Shaping a nanobody against an avidin family protein

The starting design is a nanobody that lays its third binding loop, CDR3, across strands of its target, an avidin family protein from Paraburkholderia caballeronis. Every structure and binding effect described here is computed, not measured.

Target: MKHDRLIAALVACACHASAGFAQTASALTKDELQRMLPGTTVVSTGIGGASHHWTNDAGGTFTATSDEMGRGRSSTAQGGWHVSDDGKYCVHVDWKRYTEDWCAPVVQTADGKYTLVQGGSAGAPTQIEISR

Starting nanobody: QVQLQESGGGLVQPGGSLRLSCAASGSISSDIIFGWYRQAPGKQRELVAAISSDGITDYADSVKGRFTISRDNAKNTVYLQMNSLKPEDTAVYYCTAQQPYAPLFYWGQGTQVTVSS

In silico complex, binder last:
Amino acid sequence: MKHDRLIAALVACACHASAGFAQTASALTKDELQRMLPGTTVVSTGIGGASHHWTNDAGGTFTATSDEMGRGRSSTAQGGWHVSDDGKYCVHVDWKRYTEDWCAPVVQTADGKYTLVQGGSAGAPTQIEISR
Amino acid sequence: QVQLQESGGGLVQPGGSLRLSCAASGSISSDIIFGWYRQAPGKQRELVAAISSDGITDYADSVKGRFTISRDNAKNTVYLQMNSLKPEDTAVYYCTAQQPYAPLFYWGQGTQVTVSS
Repeated sequence: MKHDRLIAALVACACHASAGFAQTASALTKDELQRMLPGTTVVSTGIGGASHHWTNDAGGTFTATSDEMGRGRSSTAQGGWHVSDDGKYCVHVDWKRYTEDWCAPVVQTADGKYTLVQGGSAGAPTQIEISR
Repeated sequence: QVQLQESGGGLVQPGGSLRLSCAASGSISSDIIFGWYRQAPGKQRELVAAISSDGITDYADSVKGRFTISRDNAKNTVYLQMNSLKPEDTAVYYCTAQQPYAPLFYWGQGTQVTVSS
């Protein structure tokens, strides 16, 4: 039963579409994100098996490390994170060659697993794991 | 932000070939990683091929020897040459890009590839 939800994140009426990606569960609220995110580690797997790790310091400082496609090339940067008034997880990181800057709603998909709901580009939401 | 536009999908018979293209625009770093993912009905999206900025490639086992990813850095364009197509390759193919150290993927809208008699 719990796995009967299909991938969600886009606001689409799922009442008669093909296998809908809409979730009946809402994105995490501002208060839920503020309780959950401080002191957490976030991990995602990128294109070609790249490993991305970052931490949400309780004071709003953000440290990120990444391994480019498992090639032993990695980088570390610092930045900031916060939860917006409308309940989005927001991140700003000044990498050596570009600035990472985004806000996204967060939807829980399983224990410890979440989706960052992106706007702008079509396609599937970004999957992440959050732990302490 | 990075915008991606795929082209080259269509209908093809088993054993046939298609060449997909994806043009990238926007705030593209020289280190950007490109990839192709696909999603068949009722299946999860899966990696097909990836290529680093310096040309290192990775392929799903199911396509090795049949598909070739390449990129033209001057045009910020990535290609997928698909040979010896099988019905199992039928899917929506998505071009994707990722800044090398960021978690967010940029995605195209997808192009349908259908392999059937």

Numbering is sequential along each chain, without an antibody scheme. CDR3 meets the target's Ile47, Trp54, Trp95, Tyr98 and Trp102, while CDR2 reaches its Arg71. Each candidate edits the baseline, the best nanobody so far.

The nanobody's Gly35 grazes the target's Ile47, and its Tyr101 rests on the target's Ser66, Ser75 and Trp95. Will binding loosen with valine in place of Gly35 and arginine in place of Tyr101?

Prediction: Yes, greatly, and no reliable pose emerges. Arginine may suit this uncharged patch poorly, though valine could share the blame.

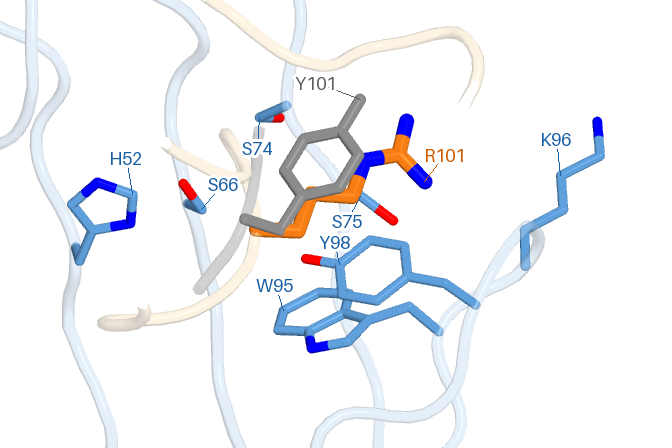
Arginine in place of Tyr101, overlaid on the earlier pose near the target's Ser66 and Trp95, with old side chains gray, new ones orange and target residues blue. These views use one predicted model apiece and draw its polar contacts as dashes; the description keeps to bonds found in a majority of the models.

Phe34 brushes the target's Ile47, while Phe105 lies against its Gly46 and Ile47. Do leucine in place of Phe34 and tyrosine in place of Phe105 make a weaker binder?

Prediction: Yes, weaker, with an uncertain pose. Tyrosine's hydroxyl may be awkward to bury, but neither edit is isolated.

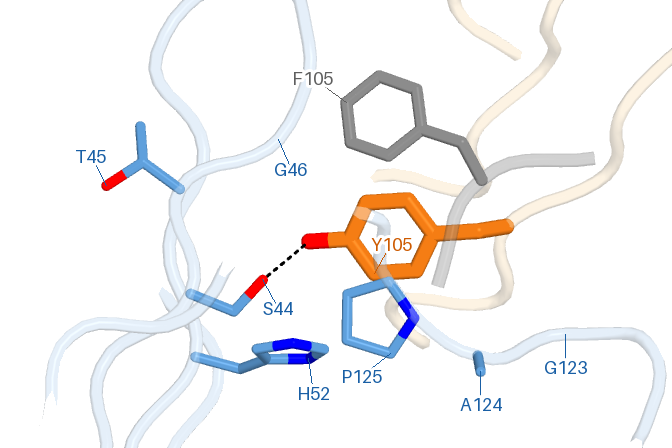
Tyrosine in place of Phe105, near the target's Gly46 and His52.

Asp54 forms a salt bridge with the target's Arg71, Thr96 touches its Ile47, and Tyr101 its Trp95. Would tryptophan in place of Asp54, tyrosine in place of Thr96 and leucine in place of Tyr101 give a firmer hold?

Prediction: No, a far looser one, with no dependable pose. Losing a charge pair and an aromatic contact together could explain it.

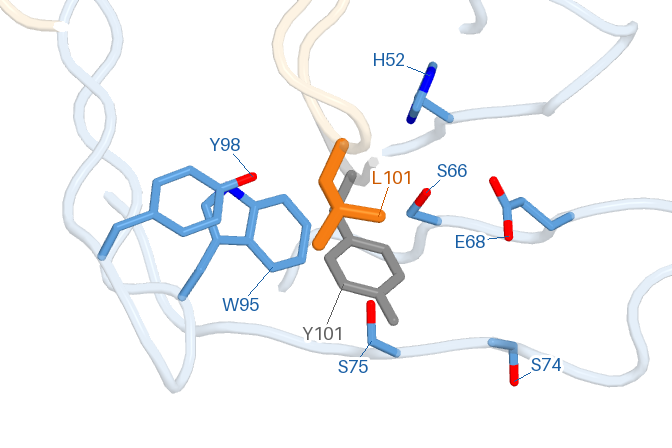
Leucine in place of Tyr101, near the target's Ser66 and Trp95.

Ile33 leans on the target's Ile47. Would you keep or drop tryptophan in place of Ile33?

Prediction: Drop it; binding suffers and the pose becomes doubtful. The large ring probably crowds a spot that fits isoleucine.

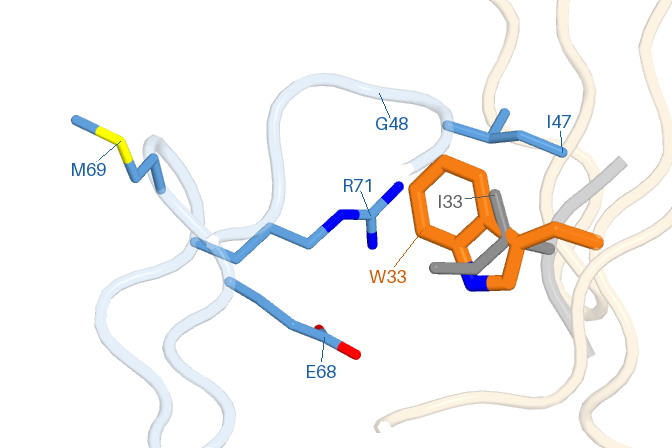
Tryptophan in place of Ile33, near the target's Ile47 and Met69.

Ser52 skims the target's Met69, Asp54 pairs with its Arg71, and Ala97 skims its Ile47. What is the likely effect of valine in place of Ser52, tryptophan in place of Asp54 and tyrosine in place of Ala97?

Prediction: A large loss in binding, with no trustworthy pose. Both candidates with Trp54 fare badly, but each carries other edits.

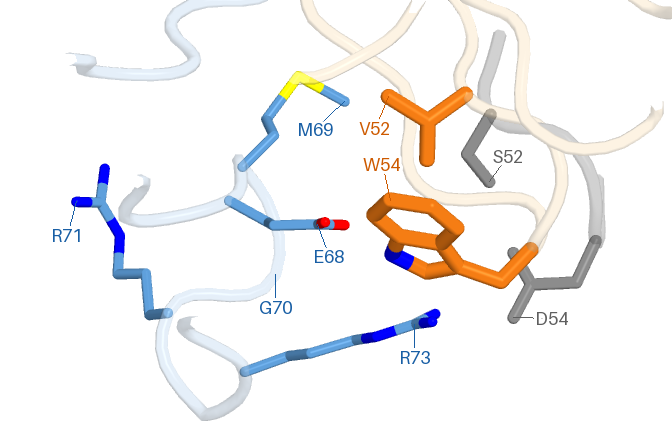
Tryptophan in place of Asp54 and valine in place of Ser52, near the target's Met69 and Arg71.

Ala97 hardly reaches the target's Ile47, while Pro103 sits on its Trp54 and Trp102. Would isoleucine in place of both Ala97 and Pro103 disrupt binding?

Prediction: No, it greatly enhances binding, and this becomes the baseline. Ile97 still makes little contact. Ile103 keeps both tryptophans, adds the target's Ser44 and His52, and hydrogen-bonds through its backbone to the target's Glu100. Unlike proline, isoleucine has a backbone NH to donate. That and fuller packing plausibly explain the gain, though Ile97 may contribute.

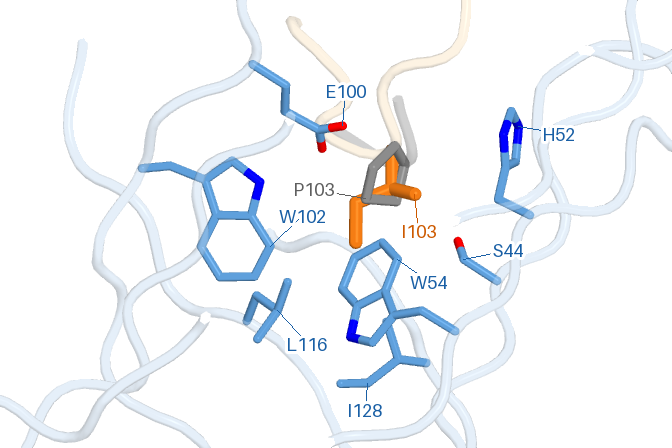
Isoleucine in place of Pro103, near the target's His52, Trp54, Glu100 and Trp102.

Ala50 now rests on the target's Met69, and Ile56 grazes its Met69 and Gly70. Will binding loosen with serine in place of Ala50 and threonine in place of Ile56?

Prediction: Yes, it loosens. Ser50 only brushes the target's Ile47 and Gly48, Thr56 only its Arg71, and Tyr101 loses a backbone hydrogen bond to the target's Ser66. These small polar residues may cover the methionine less well.

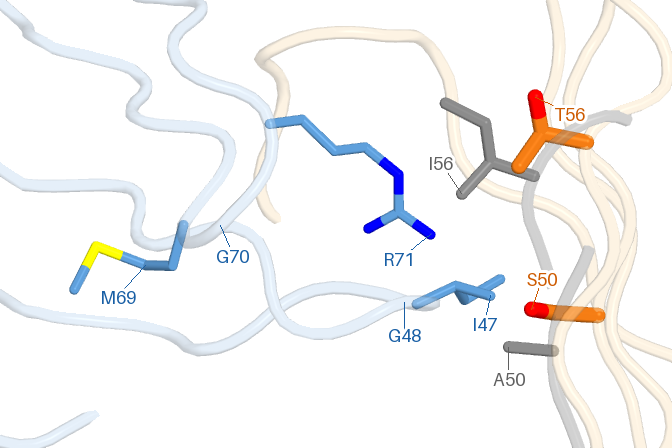
Serine in place of Ala50 and threonine in place of Ile56, near the target's Met69 and Arg71.

Thr96 touches the target's Ile47, and Leu104 its Trp102 and Gln118. Do aspartate in place of Thr96 and arginine in place of Leu104 make a weaker binder?

Prediction: Yes, much weaker, with no settled pose. Either charge could be costly to bury against a greasy partner.

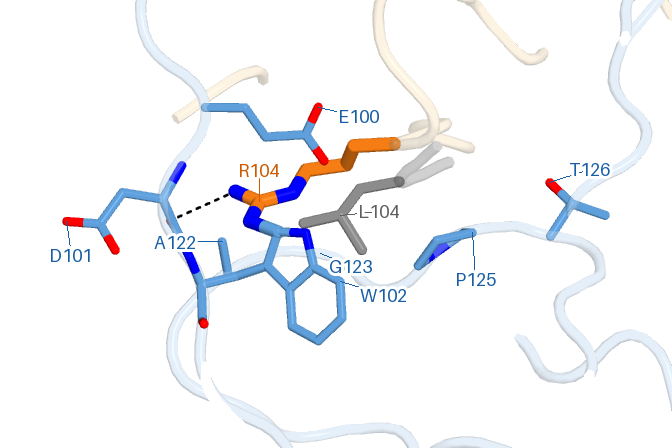
Arginine in place of Leu104, near the target's Glu100 and Trp102.

Ser52 lies on the target's Met69, Ile103 on its Trp54 and Trp102, and Phe105 on its Gly46 and Ile47. Would isoleucine in place of Ser52, arginine in place of Ile103 and tyrosine in place of Phe105 give a firmer hold?

Prediction: No, a far looser one, and the pose is unreliable. A charge among the tryptophans is one suspect of three.

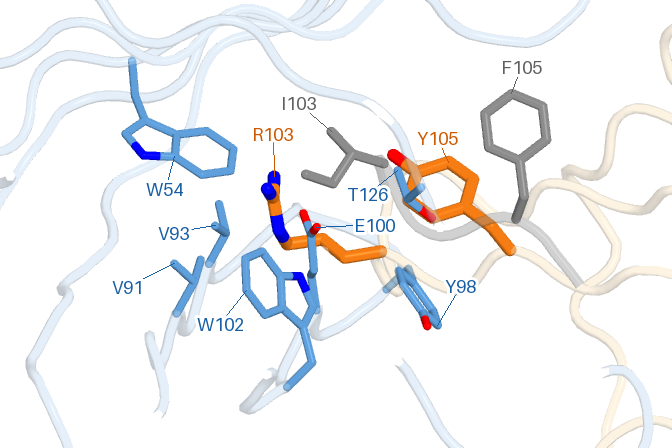
Arginine in place of Ile103 and tyrosine in place of Phe105, overlaid on the earlier pose near the target's Trp54 and Trp102.

Ile56 lightly meets the target's Met69 and Gly70. Would you keep or drop phenylalanine in place of Ile56?

Prediction: Either way; binding hardly shifts, so the baseline stays. The ring contacts the target's Met69 and Arg71, but Ala50 leaves that methionine, and Asp54 gains the target's Arg73 while nearing its like-charged Glu68. Gains and losses may cancel.

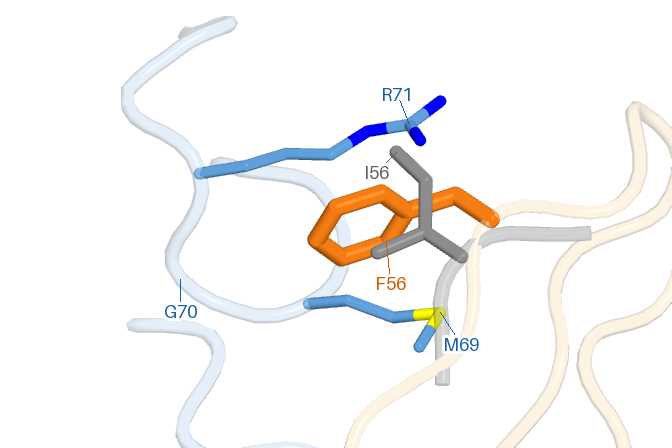
Phenylalanine in place of Ile56, near the target's Met69 and Arg71.

Phe34 brushes the target's Ile47, while Ile103 and Leu104 both touch its Trp102. What is the likely effect of tyrosine in place of Phe34 and proline in place of both Ile103 and Leu104?

Prediction: A large loss in binding, with no credible pose. Proline cannot donate Ile103's backbone hydrogen bond, and consecutive prolines may distort the loop.

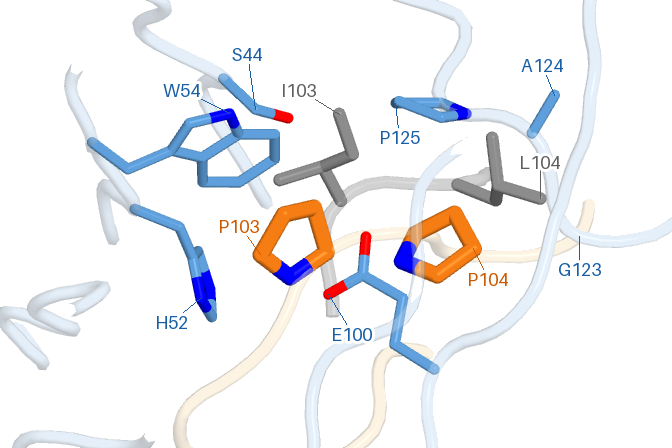
Proline in place of Ile103 and Leu104, near the target's Trp54 and Glu100.

Ser52 touches the target's Met69, Phe105 its Gly46 and Ile47, and Tyr106 has no lasting target contact. Would asparagine in place of Ser52, isoleucine in place of Phe105 and tryptophan in place of Tyr106 disrupt binding?

Prediction: No, they enhance it, and all three enter the baseline. Asn52 adds a hydrogen bond to the target's Glu68, Ile105 preserves the old contacts, and Trp106 spreads over the target's loop from Gln118 to Ser121. The added bond and surface probably help, though credit cannot be divided.

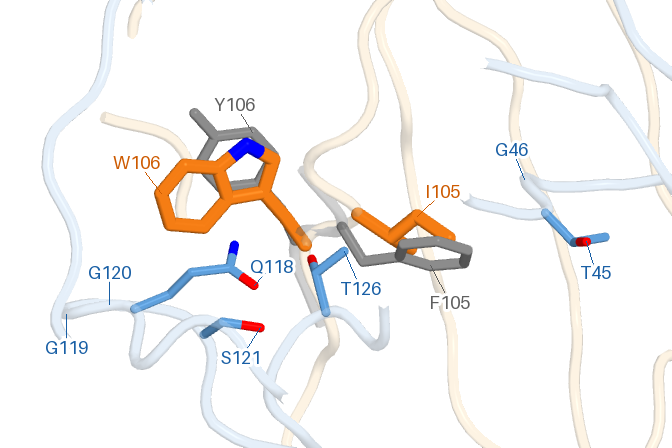
Isoleucine in place of Phe105 and tryptophan in place of Tyr106, near the target's Gly46 and Gln118 to Ser121.

Ile33, Gln98 and Ile105 all touch the target's Ile47, and Gln98 hydrogen-bonds to that residue's backbone and to the target's His52. Will binding loosen with histidine in place of Ile33, phenylalanine in place of Gln98 and serine in place of Ile105?

Prediction: Yes, greatly, leaving the pose in doubt. Phenylalanine cannot make glutamine's side-chain bonds, and the other edits probably weaken nonpolar packing.

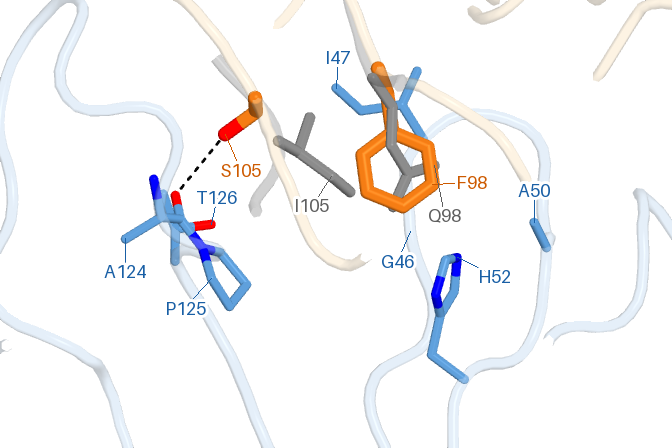
Serine in place of Ile105 and phenylalanine in place of Gln98, near the target's Ile47 and His52.

Asp58 now forms a salt bridge with the target's Arg71. Does threonine in place of Asp58 make a weaker binder?

Prediction: Not weaker, just about equivalent, and the baseline stands. Thr58 settles on the target's Met69, and the nanobody's Leu47 reaches the target's Gly48, perhaps offsetting the lost bridge.

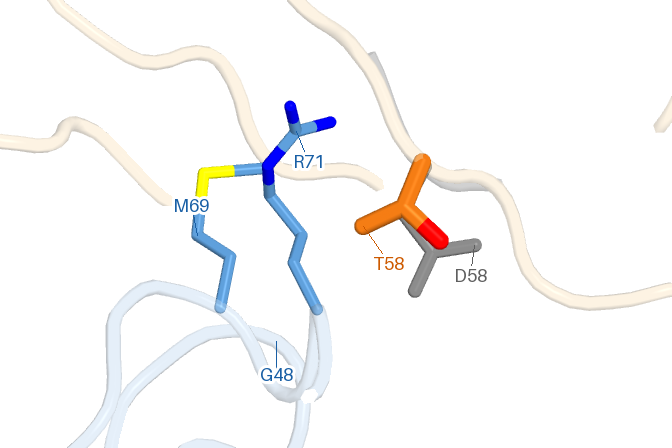
Threonine in place of Asp58, near the target's Met69 and Arg71.

With Asp58 still paired to the target's Arg71, would lysine in place of Asp58 give a firmer hold?

Prediction: Yes, firmer, and this becomes the baseline. Lys58 lies against the target's Gly48 and hydrogen-bonds to the backbone there and at Met69. The nanobody's Leu47 contact appears with threonine too, so lysine's long reach to backbone oxygens is the likelier advantage.

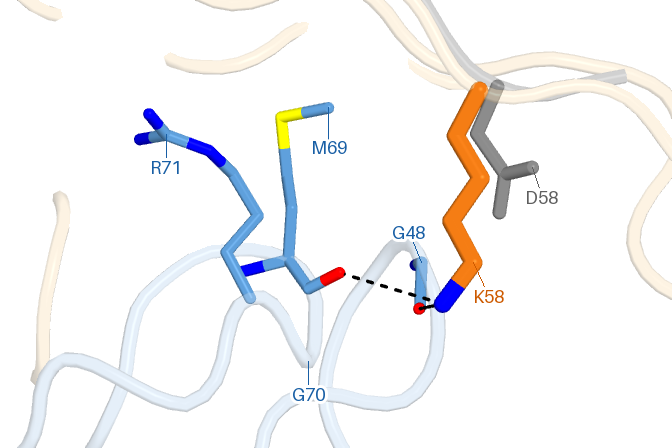
Lysine in place of Asp58, near the target's Gly48 and Met69.

Thr57 grazes the target's Met69. Would you keep or drop isoleucine in place of Thr57?

Prediction: Either way; binding stays about level, so threonine remains. Isoleucine also only skims the methionine, suggesting this side chain matters little.

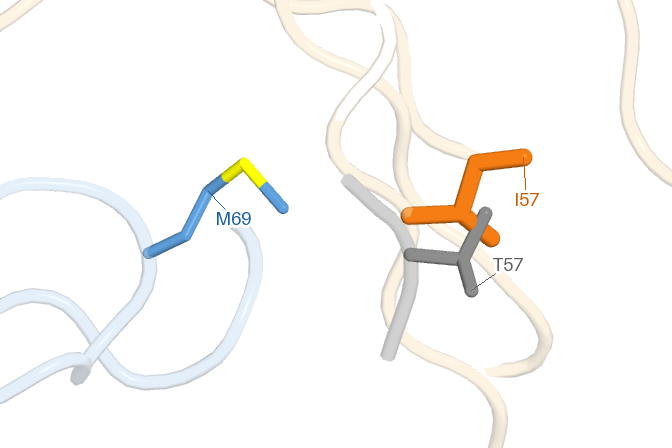
Isoleucine in place of Thr57, near the target's Met69.

The best design overall carries Asn52, Lys58, Ile97, Ile103, Ile105 and Trp106. It has a confidently modelled interface and is predicted to bind far better than the start.

Final nanobody: QVQLQESGGGLVQPGGSLRLSCAASGSISSDIIFGWYRQAPGKQRELVAAINSDGITKYADSVKGRFTISRDNAKNTVYLQMNSLKPEDTAVYYCTIQQPYAILIWWGQGTQVTVSS

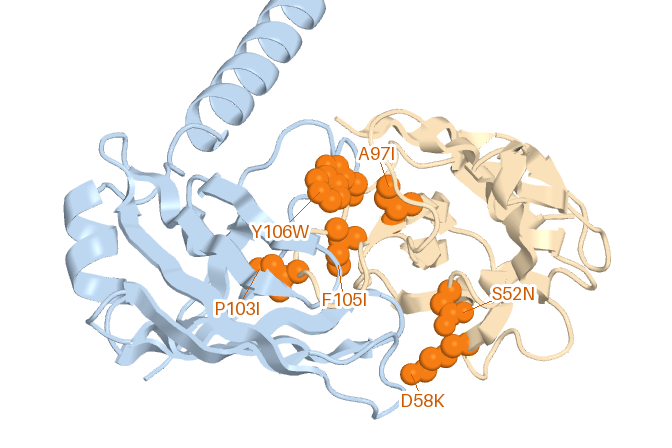
The whole final complex, with the target pale blue, the nanobody pale orange and the changed side chains as orange spheres.

The predictions favor a largely nonpolar CDR3 anchored by backbone hydrogen bonds. On the nanobody, that means Tyr101 against the target's Trp95, Ile103 and Leu104 by its Trp102, isoleucine or phenylalanine at 105 over its Gly46 and Ile47, and Trp106 on the loop around its Gly120. Ile33 supplies modestly sized packing, while Gln98, Asn52 and Lys58 bond to the target's His52, Glu68 and loop backbone, respectively. Positions 56 and 57 tolerate some nonpolar swaps, and the salt bridge at 58 appears dispensable.

The predictions disfavor tryptophan at nanobody position 33. Less certainly, since these edits came in groups, they argue against charges at 96, 101, 103 or 104, prolines at 103 and 104, tryptophan at 54, and tyrosine or serine at 105.